Researcher: The target is an antitoxin VbhA domain-containing protein.

Target sequence: MLIETLSVREAREQLPRMLERFRNGDRTPVGVGSHRKTEAVMVPVEVFDELTAERTRALTQATASVRAEGLTPGADADAIMERWTRGEISTTHMRELIRRLYGVA

Starting minibinder sequence: DKEKRKEVKKKFKKLMKKLKKIHKENPPDEETEKEMFKLLDDFIKETKKILSNILIKPLEEALTGWALLIILLMLSNQ

The predicted pose of the binder on its target:
């Protein structure tokens, strides 16, 4: 999926129009940066809330499933997953950090 | 949607039972590692078919993260 990316100047000029589009139910992400690199993405607050709530619910369910099998993730692993739920790290980065937990003797 | 989540959790429970049996019966050698990661890969493929909608994907992502951790802990054989 291609994300329309605006320069900083274009984003500033178009911000009122983008907010109006969001208020009217358009959930299409809008990038900000340069034509060579999208540095940030604007979404309606409802989309951000939905994404983090879905991750939090998923983590709660996954943790319950692990505990039902008699296993308890450690505090370091919990901290990694909590960052993931908040959108602070990607899924790929989350998995890499988990791999590093095993590699530390 | 609710029914699909239950199916994924059921497959995860089956994965955990298989991993526990392998861990109990085998030393943490290269062959065991290969078998455990094959089971994880199979779980990922099966759950992706169930959760084809990208918006429902977070449960698979969270369970896979935990399964990865569990496999690595089992292989450490402390």
């Amino acid at each position: 999926m291609l994300i329309e990316t605006l320069s900083v100047r274009e984003a500033r000029e178009q911000l009122p129009r983008m907010l109006e589009r969001f208020r009217n139910g358009d959930r299409t992400p809008v990038g900000v940066g340069s034509h060579r690199k999208t540095e940030a993405v604007m979404v309606p607050v409802e989309v951000f809330d939905e994404l983090t709530a879905e991750r939090t619910r998923a983590l709660t369910q996954a943790t319950a499933s692990v505990r039902a099998e008699g296993l308890t993730p450690g505090a370091d692993a919990d901290a990694i997953m909590e960052r993931w739920t908040r959108g602070e790290i990607s899924t790929t980065h989350m998995r890499e950090l988990i791999r590093r937990l095993y590699g530390v003797a | 949607d609710k029914e699909k989540r239950k199916e994924v959790k059921k497959k995860f429970k089956k994965l955990m039972k298989k991993l526990k049996k392998i861990h109990k019966e085998n030393p943490p050698d290269e062959e065991t590692e290969k078998e455990m990661f094959k089971l994880l890969d199979d779980f990922i493929k099966e759950t992706k078919k169930i959760l084809s909608n990208i918006l429902i994907k977070p449960l698979e992502e969270a369970l896979t993260g935990w399964a990865l951790l569990i496999i690595l802990l089992m292989l450490s054989n402390q």

Modeller: All the structures and binding effects discussed here are computed predictions, not laboratory measurements.

Researcher: The first mutant changes L to K at position 55, in the binder's third helix, where leucine only grazes target E54. What happens?

Modeller: Predicted affinity rises sharply, and this becomes the working design. The lysine also just brushes E54, but a positive charge plausibly suits that acidic neighbour better. A close approach between like charges, binder R5 and target R57, also disappears. These small changes do not fully explain so large a gain.

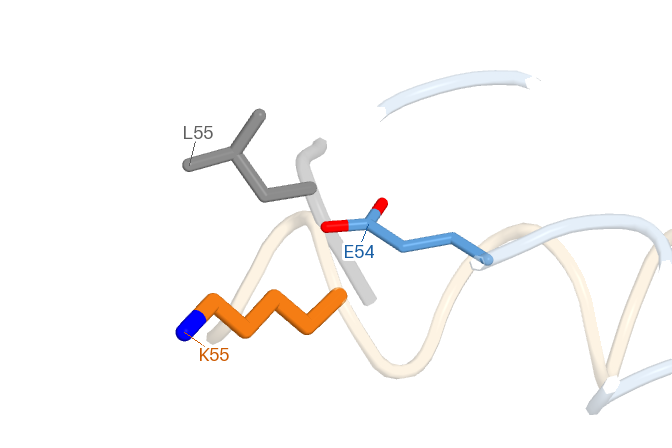
L to K at position 55 is shown beside target E54, with the old side chain gray, the new one orange and target residues blue. Each close-up shows one of several predicted models, with close polar atoms joined by dashes; some don't hold up in repeat predictions, and the text doesn't count them.

Researcher: Binder L72, further along that helix, lies against target I98, R99, Y102 and V104. What about L to F at position 72?

Modeller: That is expected to hurt, so leucine stays. Phenylalanine keeps target R99 and Y102 and reaches G103, but gives up I98 and V104, while binder L68 loses target R99. The rigid ring probably fits this patch less well.

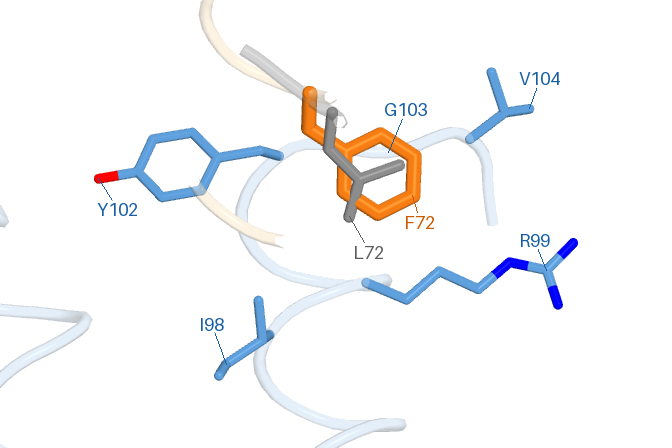
L to F at position 72 is shown with target I98, R99, Y102, G103 and V104.

Researcher: And T to W at position 64, where the threonine rests against target R95?

Modeller: The mutant is a far poorer predicted binder, with no reliable placement on the target. There are no new contacts to interpret, but tryptophan may simply be too large for the space.

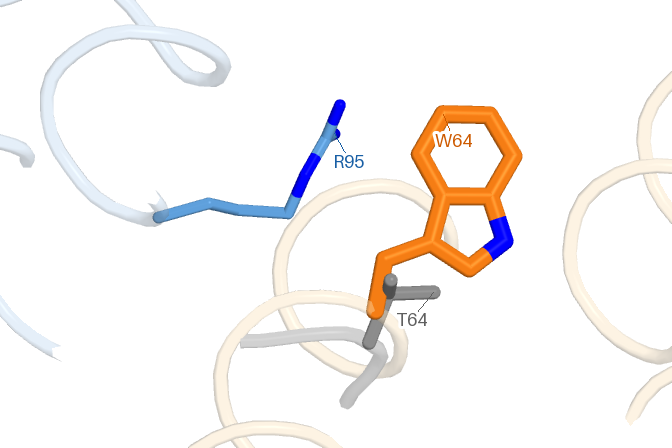
T to W at position 64 is shown with target R95.

Researcher: Binder E61 touches target W84 and T91, and binder L63 touches target A62. How does E to Y at position 61 fare together with L to F at position 63?

Modeller: The pair is predicted to be strongly deleterious, and the arrangement of the complex becomes uncertain. The aromatic rings might crowd the interface, though neither substitution can be blamed individually.

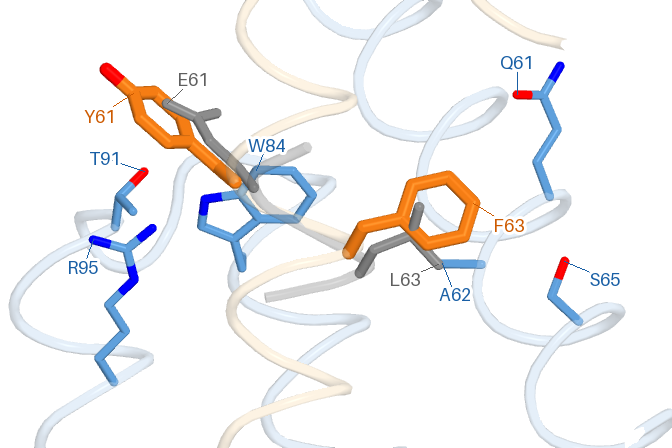
E to Y at position 61 and L to F at position 63 are shown with target Q61, A62, S65, W84, T91 and R95.

Researcher: Take L to F at position 68. This leucine sits against target R95, I98 and R99.

Modeller: Predicted affinity falls steeply, and no dependable binding geometry emerges. Leucine probably nestles between the isoleucine and the hydrocarbon stems of the arginines, where a broad, flat ring may not fit.

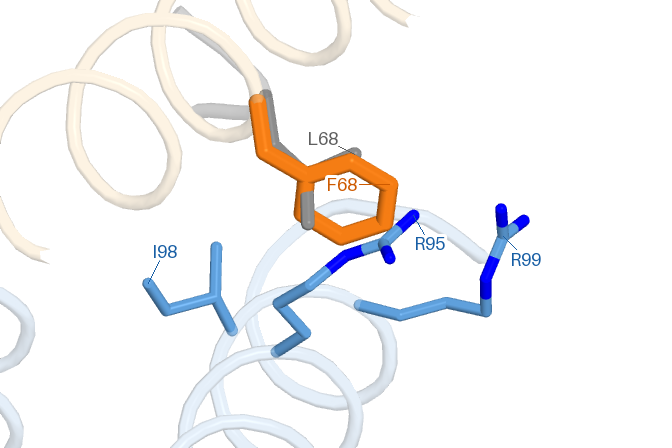
L to F at position 68 is shown with target R95, I98 and R99.

Researcher: Binder E60 forms a salt bridge with target R95. What does E to K at position 60 do?

Modeller: This mutant is predicted to bind worse, so glutamate is kept. The lysine finds no lasting partner. Binder L59 picks up target Q61 and A62, but binder A62 loses target A58 and binder T64 loses target R95. The likely cause is that reversing the charge removes an attraction to the arginine.

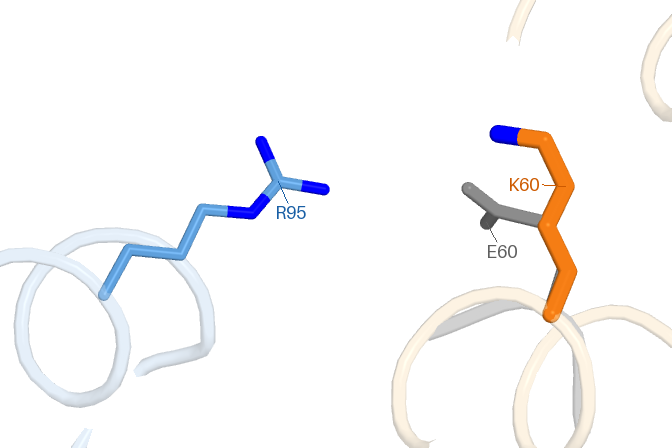
E to K at position 60 is shown with target R95.

Researcher: Binder W66 contacts target L59, A62, V66, P73, A77 and M81, and hydrogen-bonds to target T63. What follows from W to E at position 66?

Modeller: It is expected to hurt badly. The binder adopts a different pose, with the glutamate against target A58. A smaller, charged side chain presumably cannot fill the largely nonpolar pocket, and burying it would mean stripping away its water.

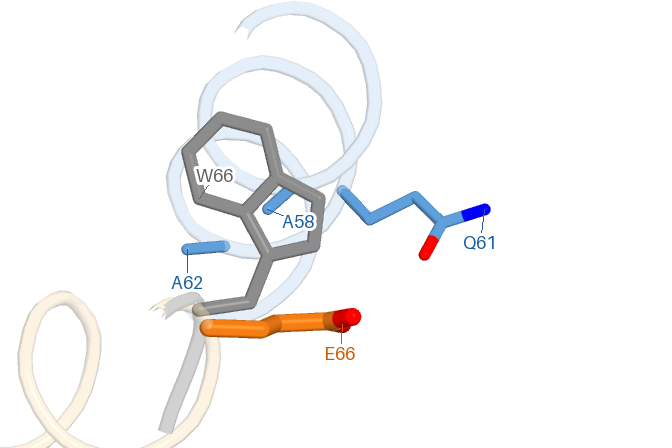
W to E at position 66 is shown with target A58, Q61 and A62, with the old binder laid onto the new pose.

Researcher: Suppose W to E at position 66 comes with G to A at position 65, where glycine only skims target M94 and I98.

Modeller: Predicted binding is again far worse than for the working design, and here the binder has no trustworthy placement. Losing the tryptophan could account for that, so the alanine's own effect is unknown.

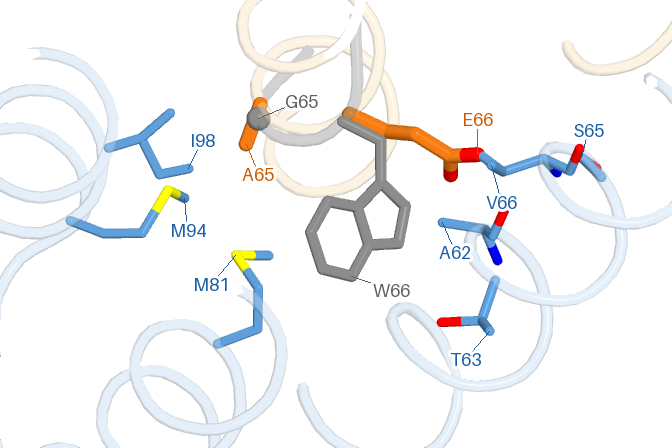
G to A at position 65 and W to E at position 66 are laid onto the earlier pose, near target residues including T63, M81, M94 and I98.

Researcher: In the binder's first helix, F12 lies against target S65 and V66. What about F to Y at position 12?

Modeller: It is predicted to be highly deleterious, leaving the complex poorly defined. Tyrosine adds only a hydroxyl, which suggests that the tip of the ring has little spare room or no partner for a polar group.

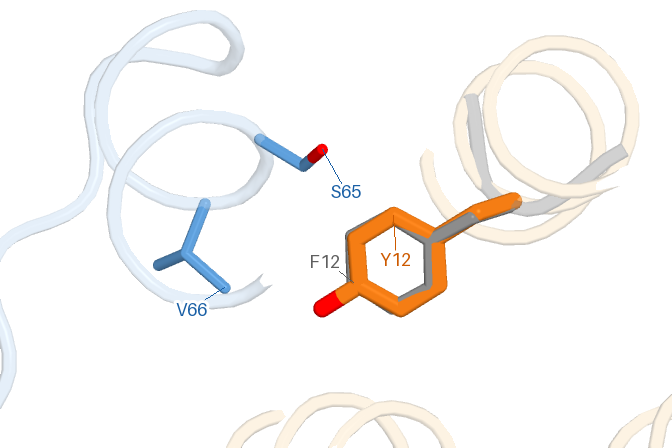
F to Y at position 12 is laid onto the earlier pose, beside target S65 and V66.

Researcher: Binder I44, in the second helix, has no consistent contact with the target. Does I to K at position 44 matter?

Modeller: It is predicted to be roughly neutral and is not carried forward. The lysine comes near target R95, another positive charge, apparently at little cost. Its flexibility may let it limit the repulsion.

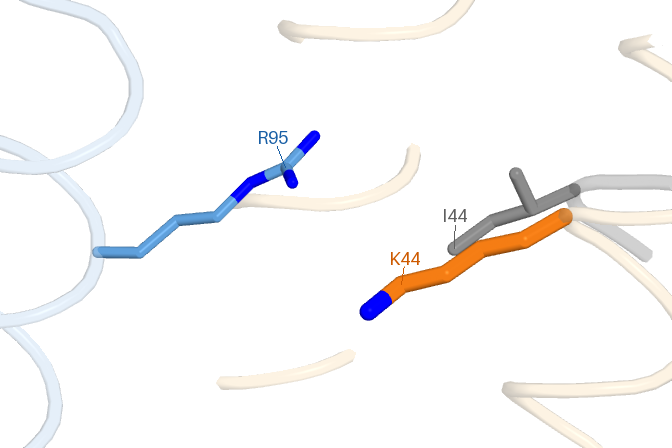
I to K at position 44 is shown with target R95.

Researcher: Binder K20 leans on target E69, forming a salt bridge with its side chain and a hydrogen bond to its backbone. How about K to P at position 20?

Modeller: Predicted affinity drops a long way, and the binder cannot be placed with any certainty. Proline can make neither polar interaction. It also lacks the backbone amide hydrogen that a helix uses, so it may distort the first helix.

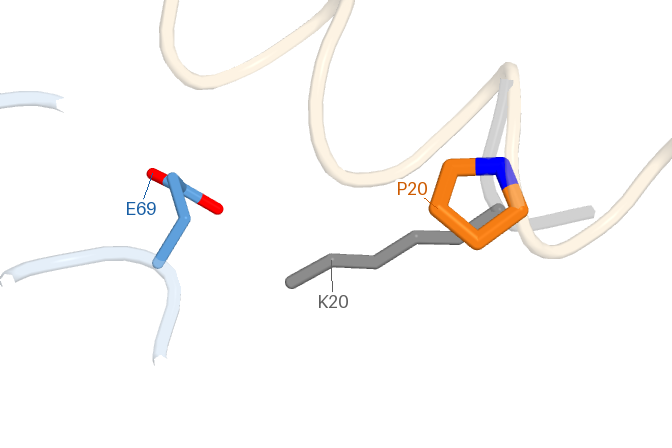
K to P at position 20 is laid onto the earlier pose, beside target E69.

Researcher: What if F to Y at position 12, by target S65 and V66, is paired with I to G at position 54, which has no regular target partner?

Modeller: That makes a much poorer predicted binder, without a credible docking arrangement. The tyrosine does as much alone. Glycine might also loosen the third helix, but this mutant cannot show that.

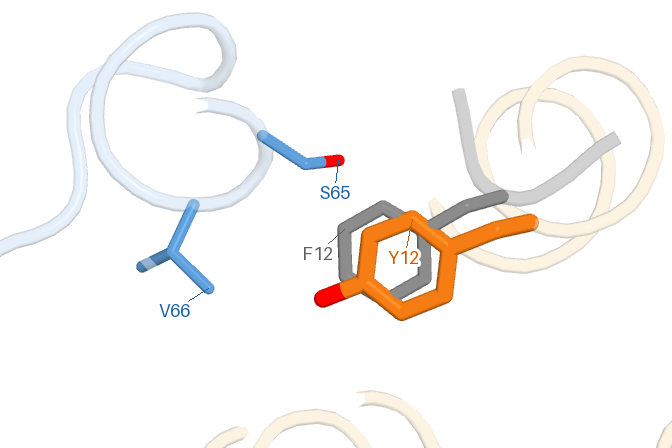
F to Y at position 12 is shown with target S65 and V66.

Researcher: Binder P58, early in the third helix, touches target R55. What does P to F at position 58 give?

Modeller: It is predicted to bind far better, and F58 joins K55 in the working design. The ring keeps target R55 and adds L51, E54 and W84. Nearby, binder L59 gains target A62, while binder A62 loses target A58. Phenylalanine probably covers nonpolar surface that proline cannot reach, and removing proline may also steady the helix.

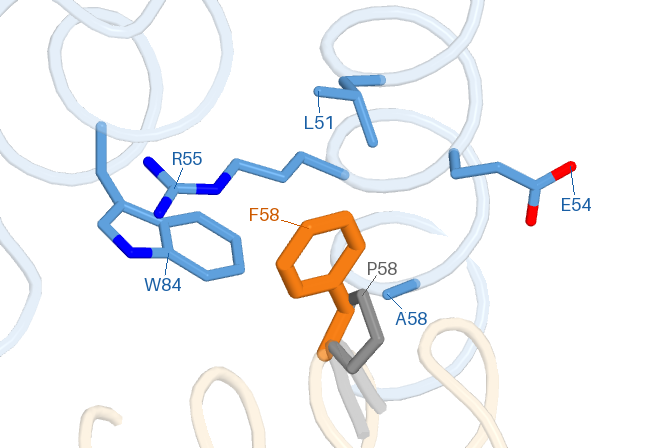
P to F at position 58 is shown with target L51, E54, R55, A58 and W84.

Researcher: Binder L73 rests on target Y102. What about L to S at position 73?

Modeller: Predicted affinity is essentially unchanged, and the working design keeps leucine. Serine still touches Y102, so a large side chain seems unnecessary here. Binder K13 takes over from K20 in lying against target E69, and binder L59 loses target A62.

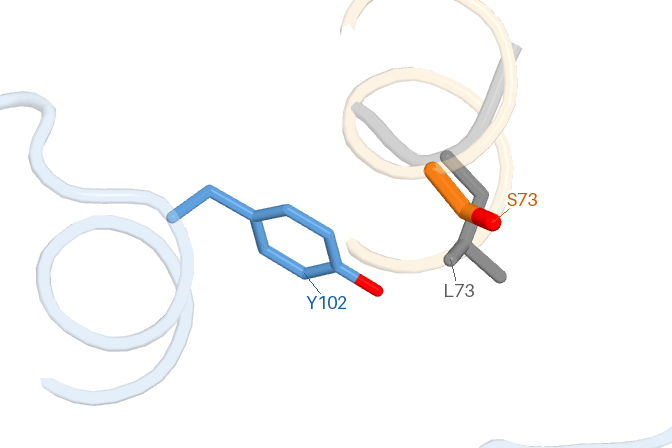
L to S at position 73 is shown with target Y102.

Researcher: Now combine L to S at position 73 with W to Q at position 66, whose tryptophan occupies the pocket around target T63 and M81.

Modeller: The combination is expected to hurt greatly. The binder repositions, putting its Q66 against target A58, Q61 and A62, and its S73 against target V66 and L71. Since the serine alone is neutral, glutamine is the likely cause. Even an uncharged polar group seems unable to replace the large ring.

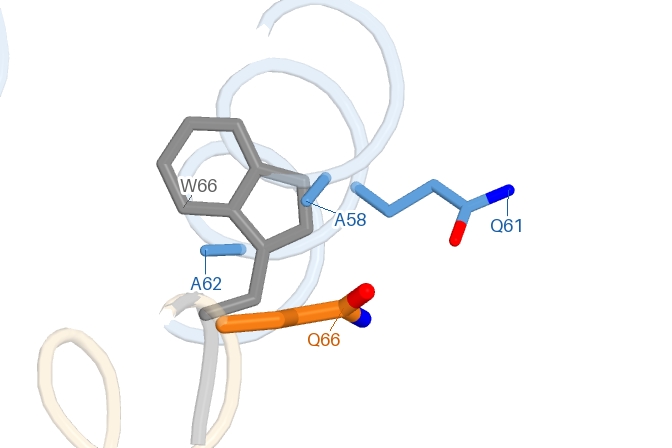
W to Q at position 66 is shown with target A58, Q61 and A62, with the old binder laid onto the new pose.

Researcher: Consider F to L at position 58 with W to A at position 66. The phenylalanine touches target L51, E54, R55 and W84, and the tryptophan sits in that same pocket.

Modeller: This is a poorer predicted binder, so both aromatic residues stay. In an altered pose, binder L58 meets target E50 and L51, and binder A66 meets target A58. Smaller side chains probably bury less surface, though their separate effects cannot be told apart.

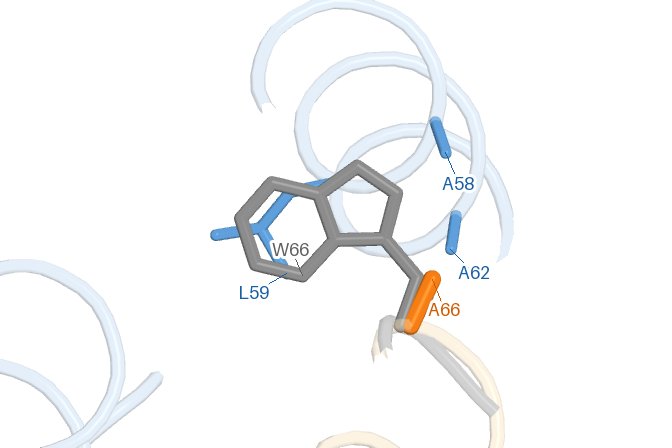
W to A at position 66 is shown with target A58, L59 and A62, with the old binder laid onto the new pose.

Researcher: Binder L69 touches target P73, A77, I98 and Y102. How does L to D at position 69 fare alongside L to S at position 73, also beside Y102?

Modeller: The pair is predicted to be beneficial, and both enter the working design. Aspartate gives up target P73 and I98, stays against A77 and Y102, and gains a hydrogen bond to Y102, which the serine also touches. Binder K9 now hydrogen-bonds to target Q61, binder A62 regains target A58, and binder L59 loses target A62. Binder K13 again settles against target E69 in place of K20, which keeps its polar bonds there.

Serine alone is neutral, which points to the aspartate, perhaps through its bond to the tyrosine hydroxyl. It may still depend on having serine nearby.

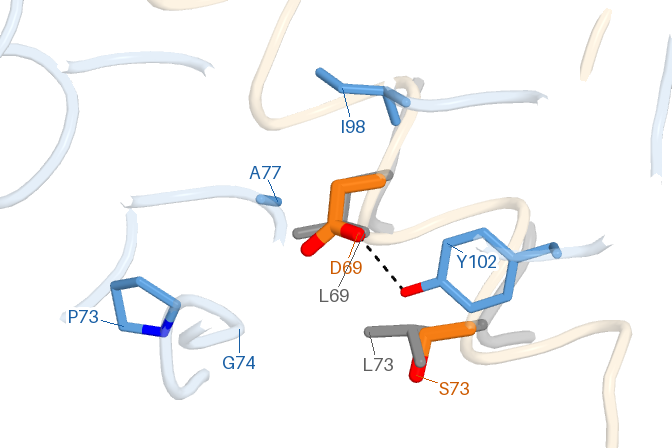
L to D at position 69 and L to S at position 73 are shown with target P73, G74, A77, I98 and Y102.

Researcher: Which design comes out best overall?

Modeller: The one carrying K55, F58, D69 and S73. It is predicted to bind far better than the starting design, with a confidently modelled interface.

Its sequence is: DKEKRKEVKKKFKKLMKKLKKIHKENPPDEETEKEMFKLLDDFIKETKKILSNIKIKFLEEALTGWALDIILSMLSNQ

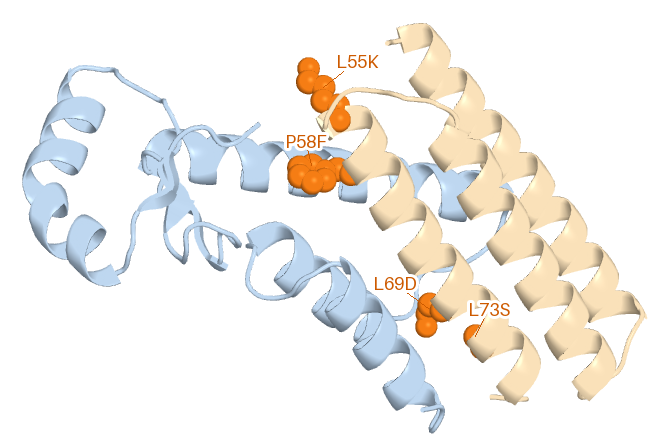
The whole final complex is shown with the target pale blue, the binder pale orange and the side chains that differ from the start as orange spheres.

Researcher: What does this target want from a binder?

Modeller: The predictions favor an interface carried mainly by the binder's third helix. Tryptophan at position 66 fills the nonpolar pocket and bonds to target T63, and phenylalanine at 58 reaches target L51 and W84. Leucines at 68 and 72 suit the patch around target I98 and R99. The first helix adds F12 against target S65 and V66.

Around these, they favor complementary polar groups: binder K55 near target E54, binder K20 paired with target E69, glutamate over lysine at binder position 60, and binder D69 bonded to target Y102, at least alongside binder S73. Binder positions 44 and 73 appear tolerant.

They disfavor smaller polar residues at binder position 66, tyrosine at 12, proline at 20, and aromatic rings at 64, 68 or 72, or at 61 and 63 together. Added bulk is expected to help where there seems to be uncovered target surface within reach, as at 58, and to hurt where the fit already appears close.